# Substitutions in a minibinder against ClpS

The target is ClpS from Vibrio parahaemolyticus serotype O3:K6, an adapter protein that delivers substrates to the ATP-dependent Clp protease. The site spans a loop and neighboring helices, with a mixture of acidic, polar and nonpolar side chains.

Target sequence: MSKNFEWVTPDSDLLERESTKVQPPKLYNVVLNNDDYTPMDFVIEVLERFFSHDIDKATQIMLKVHYEGKAVCGTYSAEIAETKVAQVTMYARENEHPLLCTMEQA

Starting binder, 75 residues: GEEEVEAEVRRWLRAQIRAKFSEIYKALGLKSEGWMVNLSKEQYEEFMRQYQAFMKAMEPRVAAYREEARRRLGQ

The predicted pose of the binder on its target:
């Protein structure tokens, strides 16, 4: 997404100049999805490298992917979430894994 | 420096966790090949119970290993 999203009020006339009426940007969850082929060690590495989780948290998220079929790895603005999805996808393909990384509005 | 010490501790801890995962997976009758598979609710809860107990037991071992690594690396 471009940087066209500046915080503005809705189309209604907001005239309150002494306070901030900025709506926070929408946040997106970056999600890893389970598959039968991607090794557990690779998923842990992805979580540590791209989402800054320590090994304990990365392990818990990886186990959640196994149990629930998917798990949220982090929550970001749209631009950052898109970057994370692209980075993880490219890294997985470079390592010949089908790991599916997606994003969804939080 | 401290960066080298922490890197060594992290590598050692990852090896300990990997070994523990293999043990738990085998005990639960799960594949140990490193492919991802869905866990049943019961398998997940048991895995998490054993993992959490393992990580708690590891706390003093991590501390001891870190101190030893500092001595080896001249920190």
């Amino acid at each position: 997404m471009s940087k066209n999203f500046e915080w503005v009020t809705p189309d209604s006339d907001l005239l309150e100049r002494e306070s901030t009426k900025v709506q926070p940007p929408k946040l997106y969850n970056v999600v890893l999805n389970n598959d039968d082929y991607t090794p557990m060690d690779f998923v842990i590495e992805v979580l540590e490298r791209f989402f800054s989780h320590d090994i304990d948290k990365a392990t818990q998220i990886m186990l959640k992917v196994h149990y629930e079929g998917k798990a949220v790895c982090g929550t970001y603005s749209a631009e950052i979430a898109e970057t994370k999805v692209a980075q993880v996808t490219m890294y997985a393909r470079e390592n010949e894994h089908p790991l599916l990384c997606t994003m969804e509005q939080a | 420096g401290e960066e080298e010490v922490e890197a060594e501790v992290r590598r050692w801890l990852r090896a300990q966790i990997r070994a523990k995962f293999s043990e738990i997976y085998k005990a639960l009758g799960l594949k140990s090949e490193g492919w991802m598979v869905n866990l049943s609710k019961e398998q997940y809860e048991e895995f998490m119970r054993q993992y959490q107990a393992f990580m708690k037991a590891m706390e003093p071992r991590v501390a001891a290993y870190r101190e030893e690594a500092r001595r080896r690396l001249g920190q």

All structures and binding effects described here come from computation rather than measurement. Each step alters the baseline, meaning the best design so far, and is compared with it.

## L39A

What happens when L39, in the binder's loop, becomes alanine?

The substitution is predicted to destabilize the complex. L39 rests against target H66, and the alanine variant has no reliably modelled pose. A methyl group may be too small to replace that contact. The starting design remains the baseline.

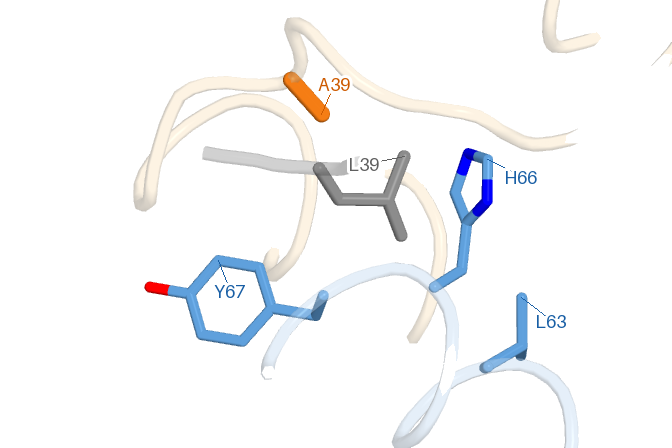
L39A is shown with the old side chain in gray, the new one in orange, and target L63, H66 and Y67 in blue. Here and below, any dashes link polar atoms that lie close in one sampled model; the text counts only contacts that most of the models share.

## L39Q

How does glutamine fare in place of binder L39?

It too is predicted to destabilize the complex, and the binder's placement is again uncertain. Glutamine is closer to leucine in size but ends in a polar amide, suggesting that the contact with target H66 depends on nonpolar character or shape as well as reach. L39 stays.

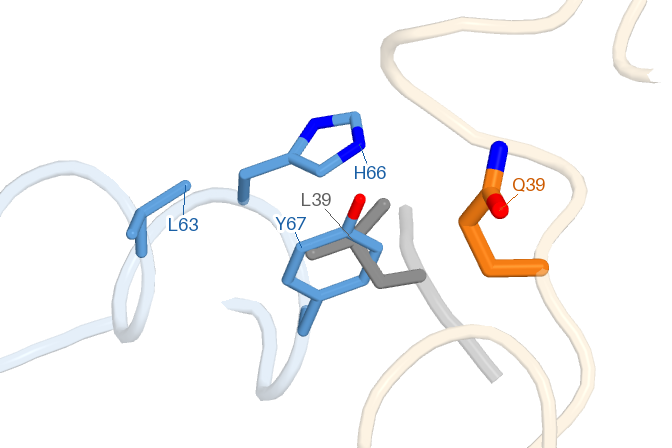
L39Q is shown beside target L63, H66 and Y67.

## G34F and Y51T

What follows from pairing G34F in the binder's loop with Y51T in its second helix?

The pair is predicted to destabilize the complex and is dropped. Binder G34 grazes target T38, P39 and M40, while Y51 hydrogen-bonds to target D56 and lies against T59. The variant has no dependable pose. Phenylalanine could crowd the loop, and threonine could fall short of D56, but the effects cannot be separated.

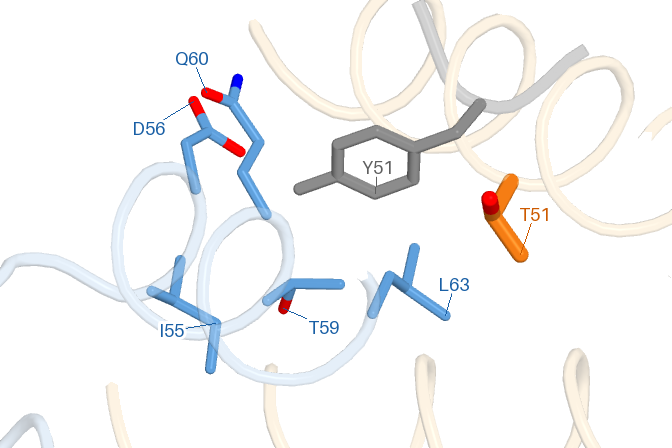
Y51T is shown with target I55, D56, T59, Q60 and L63.

## M55N

Does it matter if M55, in the binder's second helix, becomes asparagine?

This change is predicted to destabilize the complex, so methionine stays. M55 only brushes target D56, and the variant cannot be placed with confidence. So slight a contact does not explain the result, though asparagine's low helix propensity may contribute.

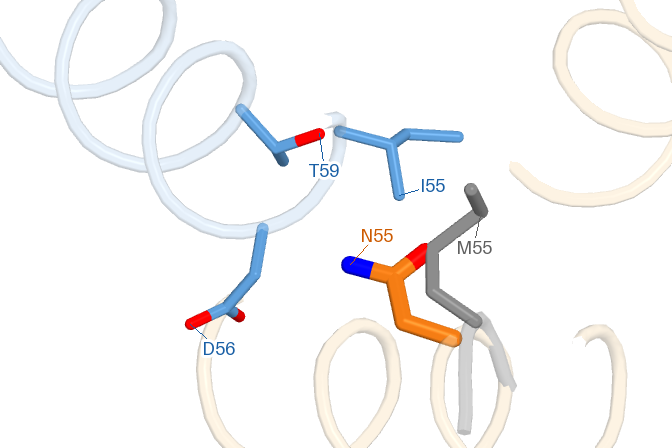
M55N is shown near target I55, D56 and T59, with the old binder laid onto the new pose.

## F21L

What does leucine do in place of F21 in the binder's first helix?

Predicted stability is about the same, and the baseline keeps F21. The ring contacts target T59 and M62, whereas leucine retains only T59 and the pose shifts. Binder R18 moves its salt bridge from target D41 to E48, binder R10 and I17 reach target D54 and D56 respectively, and binder Y25 loses its hydrogen bond to target H66. These gains and losses may cancel.

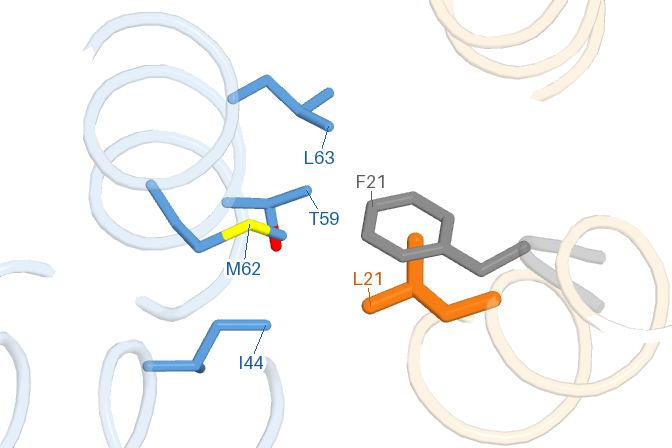
F21L is shown among target I44, T59, M62 and L63.

## L39W and Y44V

How does the binder respond to L39W in its loop together with Y44V in its second helix?

Together they are predicted to destabilize the complex, and neither is kept. In the baseline, L39 meets target H66 and Y44 lies against target L63 and Y67. No trustworthy pose emerges for the variant. Excess bulk at 39, lost aromatic surface at 44, or both could be responsible.

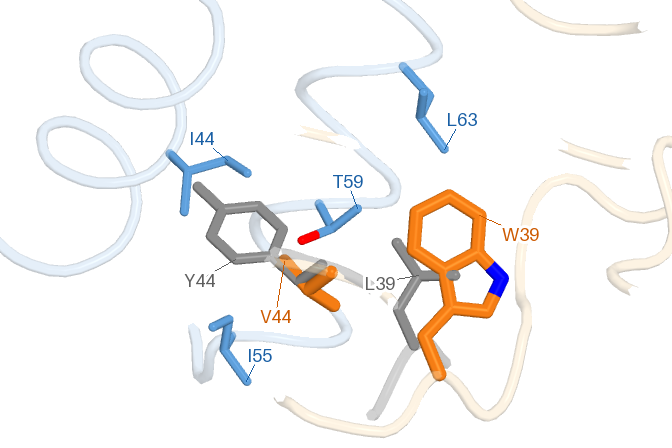
Y44V and L39W are shown with target I44, I55, T59 and L63, the old binder overlaid on the new pose.

## W35R

What is the effect of replacing the binder's loop residue W35 with arginine?

W35R is predicted to stabilize the complex slightly, and it enters the baseline. Tryptophan leans on target D36 and Y37, while arginine forms a hydrogen bond to the backbone of D36. A flexible, positively charged donor may suit this acidic target loop a little better than a large ring does.

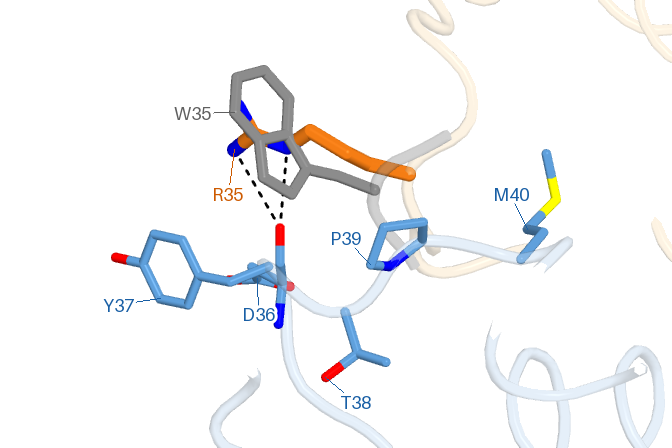
W35R is shown alongside target D36, Y37, T38, P39 and M40.

## M36P

What if the next residue in the binder's loop, M36, becomes proline?

Proline is predicted to destabilize the complex and is not retained. M36 reaches among target N34, M40, V43, V65 and H66, and the variant's pose is uncertain. Proline probably cannot fill this largely nonpolar pocket, and it also restricts the backbone and removes its amide hydrogen.

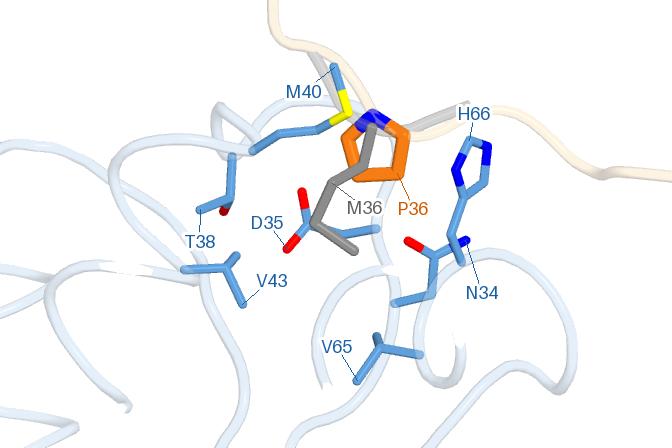
M36P is shown with target N34, D35, T38, M40, V43, V65 and H66.

## Y44W

How does tryptophan compare with tyrosine at binder position 44?

It is predicted to destabilize the complex greatly, so Y44 remains. Tyrosine sits against target L63 and Y67, whereas the tryptophan variant has no reliable placement. Aromatic character alone is apparently insufficient, and the larger ring system may not fit.

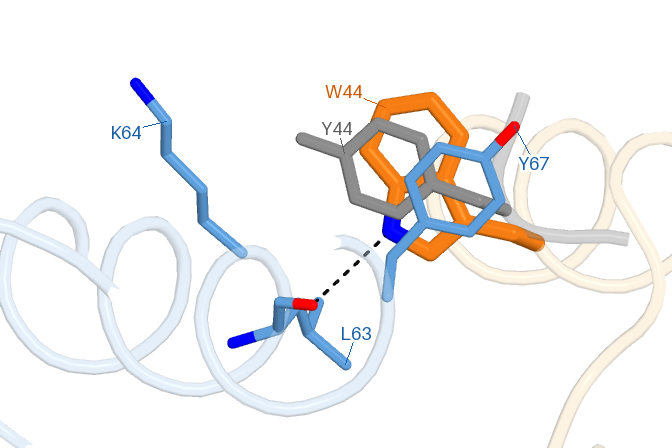
Y44W is shown next to target L63, K64 and Y67.

## R18V

What comes of exchanging R18, in the binder's first helix, for valine?

The exchange is predicted to stabilize the complex and is carried forward. Arginine's salt bridge to target D41 gives way to valine's close contact with M40 and D41. Binder R14 also gains contact with target I44, and binder F21 with target L63, although binder Y51 loses a hydrogen bond to target T59. Nonpolar packing near M40 may be worth more than the salt bridge, whose charged partners are costly to strip of water.

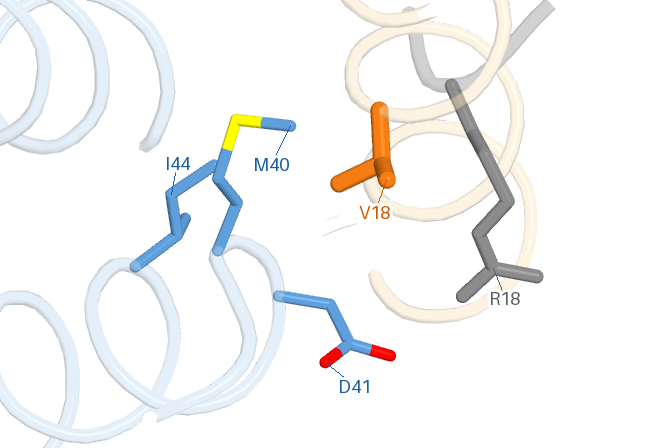
R18V is shown facing target M40, D41 and I44.

## S40V

Does valine in place of S40, in the binder's loop, alter the prediction?

The complex is predicted to be about as stable as before, and S40 stays. Either side chain only skims target Y67, which may explain the indifference. Elsewhere, binder R10 reaches target E48 and binder V37 gains a backbone hydrogen bond to target H66, while binder R35 loses its packing against target Y37.

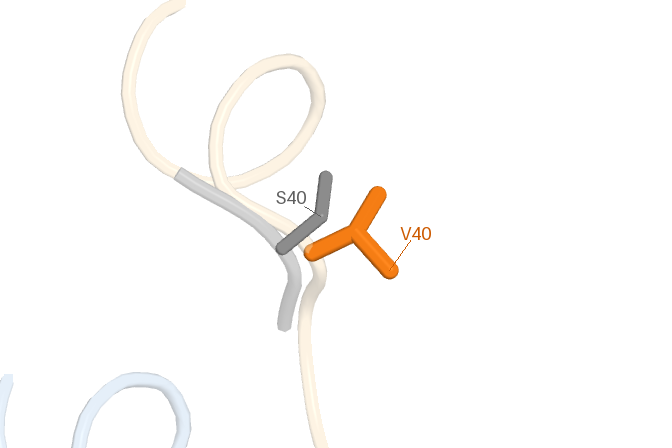
S40V is shown with no target residue close enough to be drawn.

## F21L and F47T

What happens when F21L is combined with F47T in the binder's second helix?

The combination is predicted to stabilize the complex greatly, and both substitutions join the baseline. F21 contacts target M40, T59, M62 and L63, of which leucine keeps M40 and L63. Binder position 47 touches L63 before and after. In the binder's loop, M36 trades target N34 for M62, and V37 gains a backbone hydrogen bond to target N34 and contact with H66.

Removing the bulky rings may let the loop seat more closely. F21L alone makes little difference on an earlier baseline, but F47T is never tested alone, so the credit belongs to the pair.

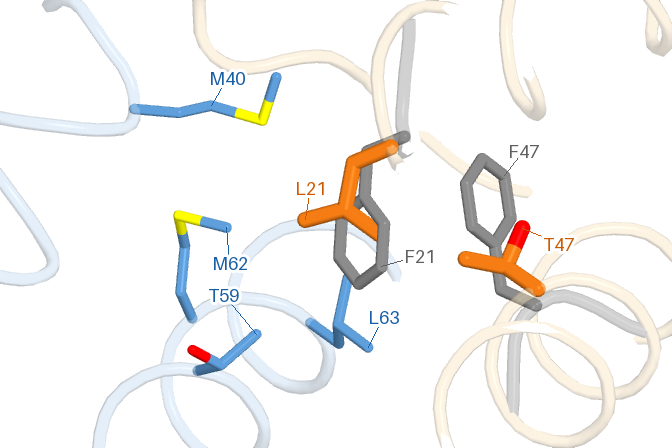
F21L and F47T are shown with target M40, T59, M62 and L63.

## R35F and M36T

How do the neighboring substitutions R35F and M36T in the binder's loop fare?

They are predicted to destabilize the complex and are set aside. R35 hydrogen-bonds to the backbone of target Y37, whereas phenylalanine lies against Y37 and P39 without that bond. Threonine at 36 keeps the backbone hydrogen bond with target T38 and the contact with H66, and adds hydrogen bonds to target N34 and the D35 backbone. However, it gives up methionine's packing against target T38, V43, M62 and V65. The polar gains may not repay that loss, although neither substitution is isolated.

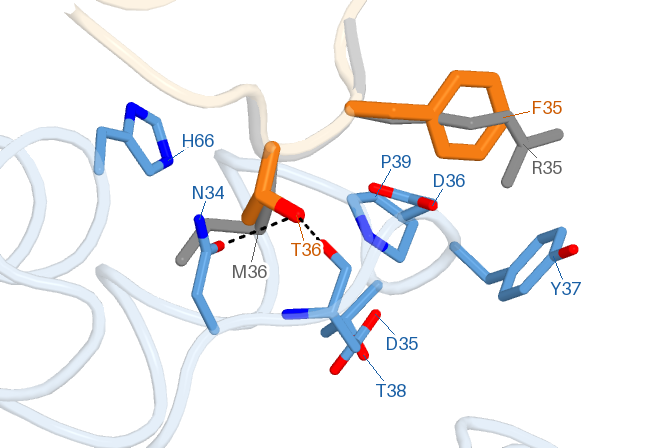
M36T and R35F are shown beside target residues N34 through P39 and H66.

## L13Y and L21V

What results from making L13Y and L21V together in the binder's first helix?

Little change in stability is predicted, and the baseline stands. Tyrosine contacts target I55 as L13 does, while valine at 21 keeps target M40 but loses L63. Binder R10 gains a salt bridge with target E48, and binder R35 a hydrogen bond to the target D36 backbone. Both substitutions may be tolerated, or their effects may offset each other.

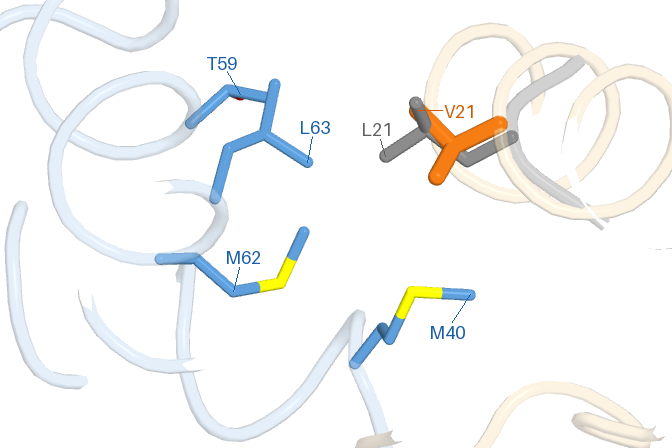
L21V is shown near target M40, T59, M62 and L63.

## Q52T

What does threonine do in place of Q52 in the binder's second helix?

It leaves predicted stability essentially unchanged and is not adopted. Glutamine makes only glancing contact with target Q60, and threonine has no consistent partner, so the position seems peripheral. Binder R35 again gains a hydrogen bond to the backbone of target D36.

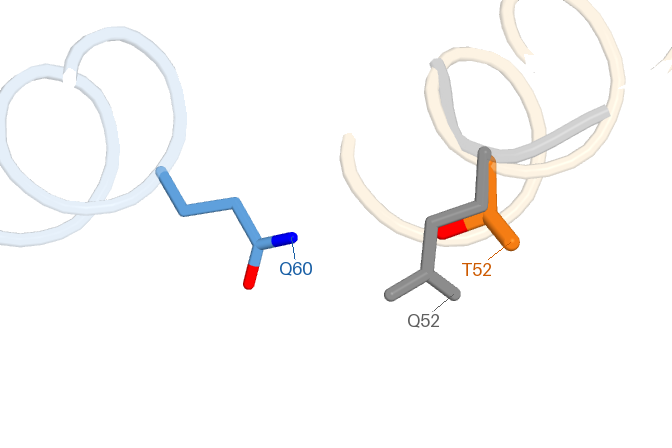
Q52T is shown with target Q60.

## L21W

How does the design respond to tryptophan at binder position 21?

L21W is predicted to destabilize the complex severely, so leucine stays. Tryptophan adds target T59 and M62 to leucine's contacts with M40 and L63, and binder Y51 gains packing against target D56. Meanwhile, binder R14 loses target D41, I44 and E45. Larger than the phenylalanine, leucine and valine also seen here, tryptophan may wedge the first helix away from the target.

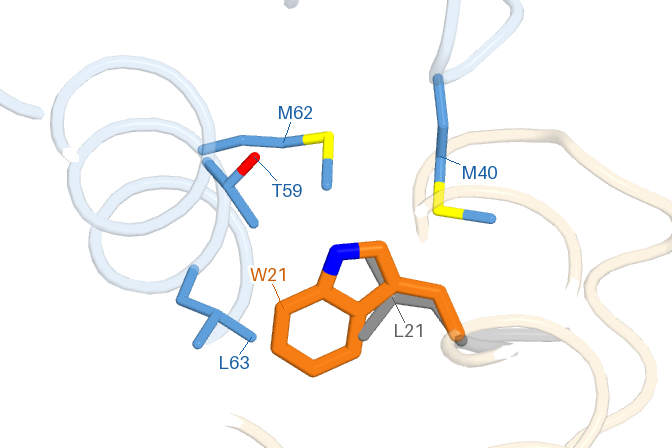
L21W is shown among target M40, T59, M62 and L63.

## R14N

What if R14, in the binder's first helix, becomes asparagine?

No clear change in stability is predicted, and R14 is retained. Arginine lies along target D41, I44, E45 and I55 and forms a salt bridge with E48. Asparagine keeps D41 and I44 and hydrogen-bonds to the D41 backbone. Binder R10 takes over the bridge to E48, which may compensate.

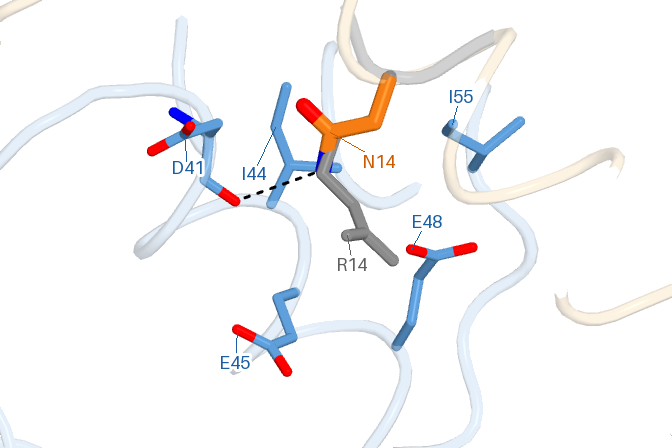
R14N is shown with target D41, I44, E45, E48 and I55.

## I17S

How does serine compare with I17 in the binder's first helix?

Serine is predicted to destabilize the complex slightly, so I17 stays. Both residues touch target I55, but the small, polar serine probably covers it less well. Among other shifts, binder R14 loses I55 as binder M55 gains it, binder L21 loses target L63, and binder Y51 moves its hydrogen bond from target D56 to T59.

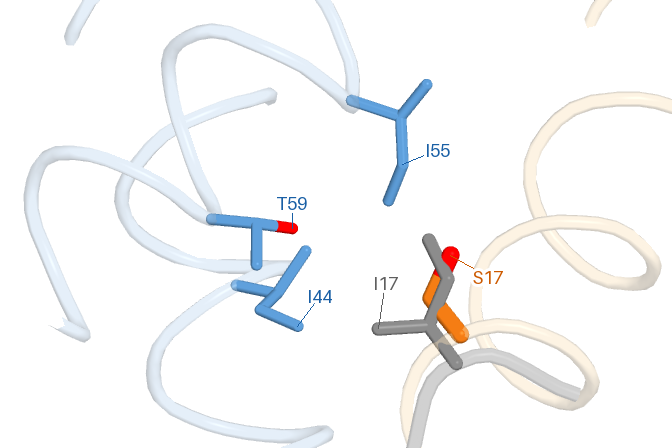
I17S is shown beside target I44, I55 and T59.

## V18L

What is the effect of leucine in place of binder V18?

Predicted stability holds about level, and the baseline keeps valine. Both side chains meet target M40 and D41, suggesting that either aliphatic residue serves. Elsewhere, binder R14 trades packing against target D41 and E45 for a salt bridge with D41, and binder L21 loses target M40. Binder Y51 and M55 gain target Q60 and D56, respectively.

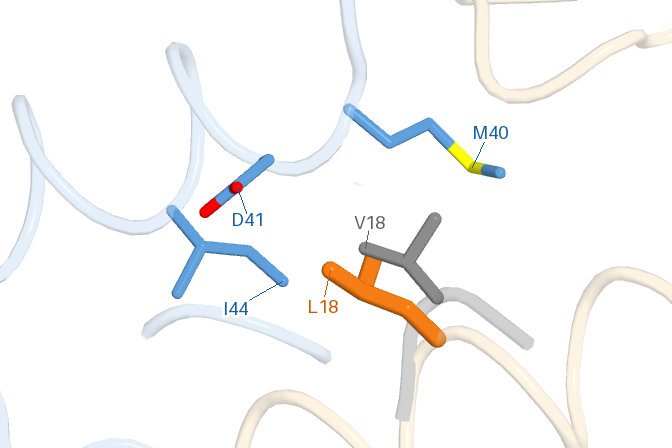
V18L is shown facing target M40, D41 and I44.

## What ClpS wants from a binder

The best design in the series carries R18V, F21L, W35R and F47T, and is predicted to form a far more stable complex than the starting binder.

Its sequence: GEEEVEAEVRRWLRAQIVAKLSEIYKALGLKSEGRMVNLSKEQYEETMRQYQAFMKAMEPRVAAYREEARRRLGQ

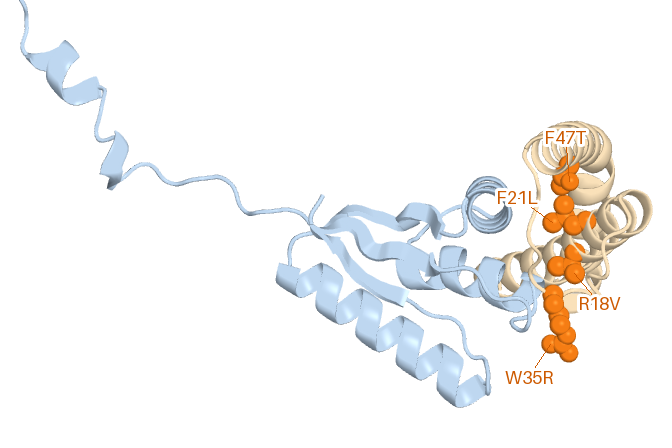
The whole final complex is shown with the target in pale blue, the binder in pale orange, and the side chains that differ from the start as orange spheres.

In the binder's loop, the predictions favor methionine at 36, reaching target V43, M62, V65 and H66, and leucine at 39 against H66. Arginine has a slight edge over tryptophan at 35. The backbone of this loop also carries the modelled interface, with G34, M36, V37 and L39 hydrogen-bonding to target M40, T38, N34 and H66, respectively.

On the binder's first helix, they favor moderately sized nonpolar side chains: isoleucine at 17 against target I55, valine or leucine at 18 near target M40, and leucine at 21 when paired with threonine at 47 on the second helix. That second helix also keeps M55, Y44 against target L63 and Y67, and Y51 bonded to target D56. Binder positions 14, 40 and 52 tolerate the alternatives tried.

The predictions argue most strongly against tryptophan at binder positions 21 and 44. They also disfavor proline at 36, alanine or glutamine at 39, asparagine at 55 and, mildly, serine at 17.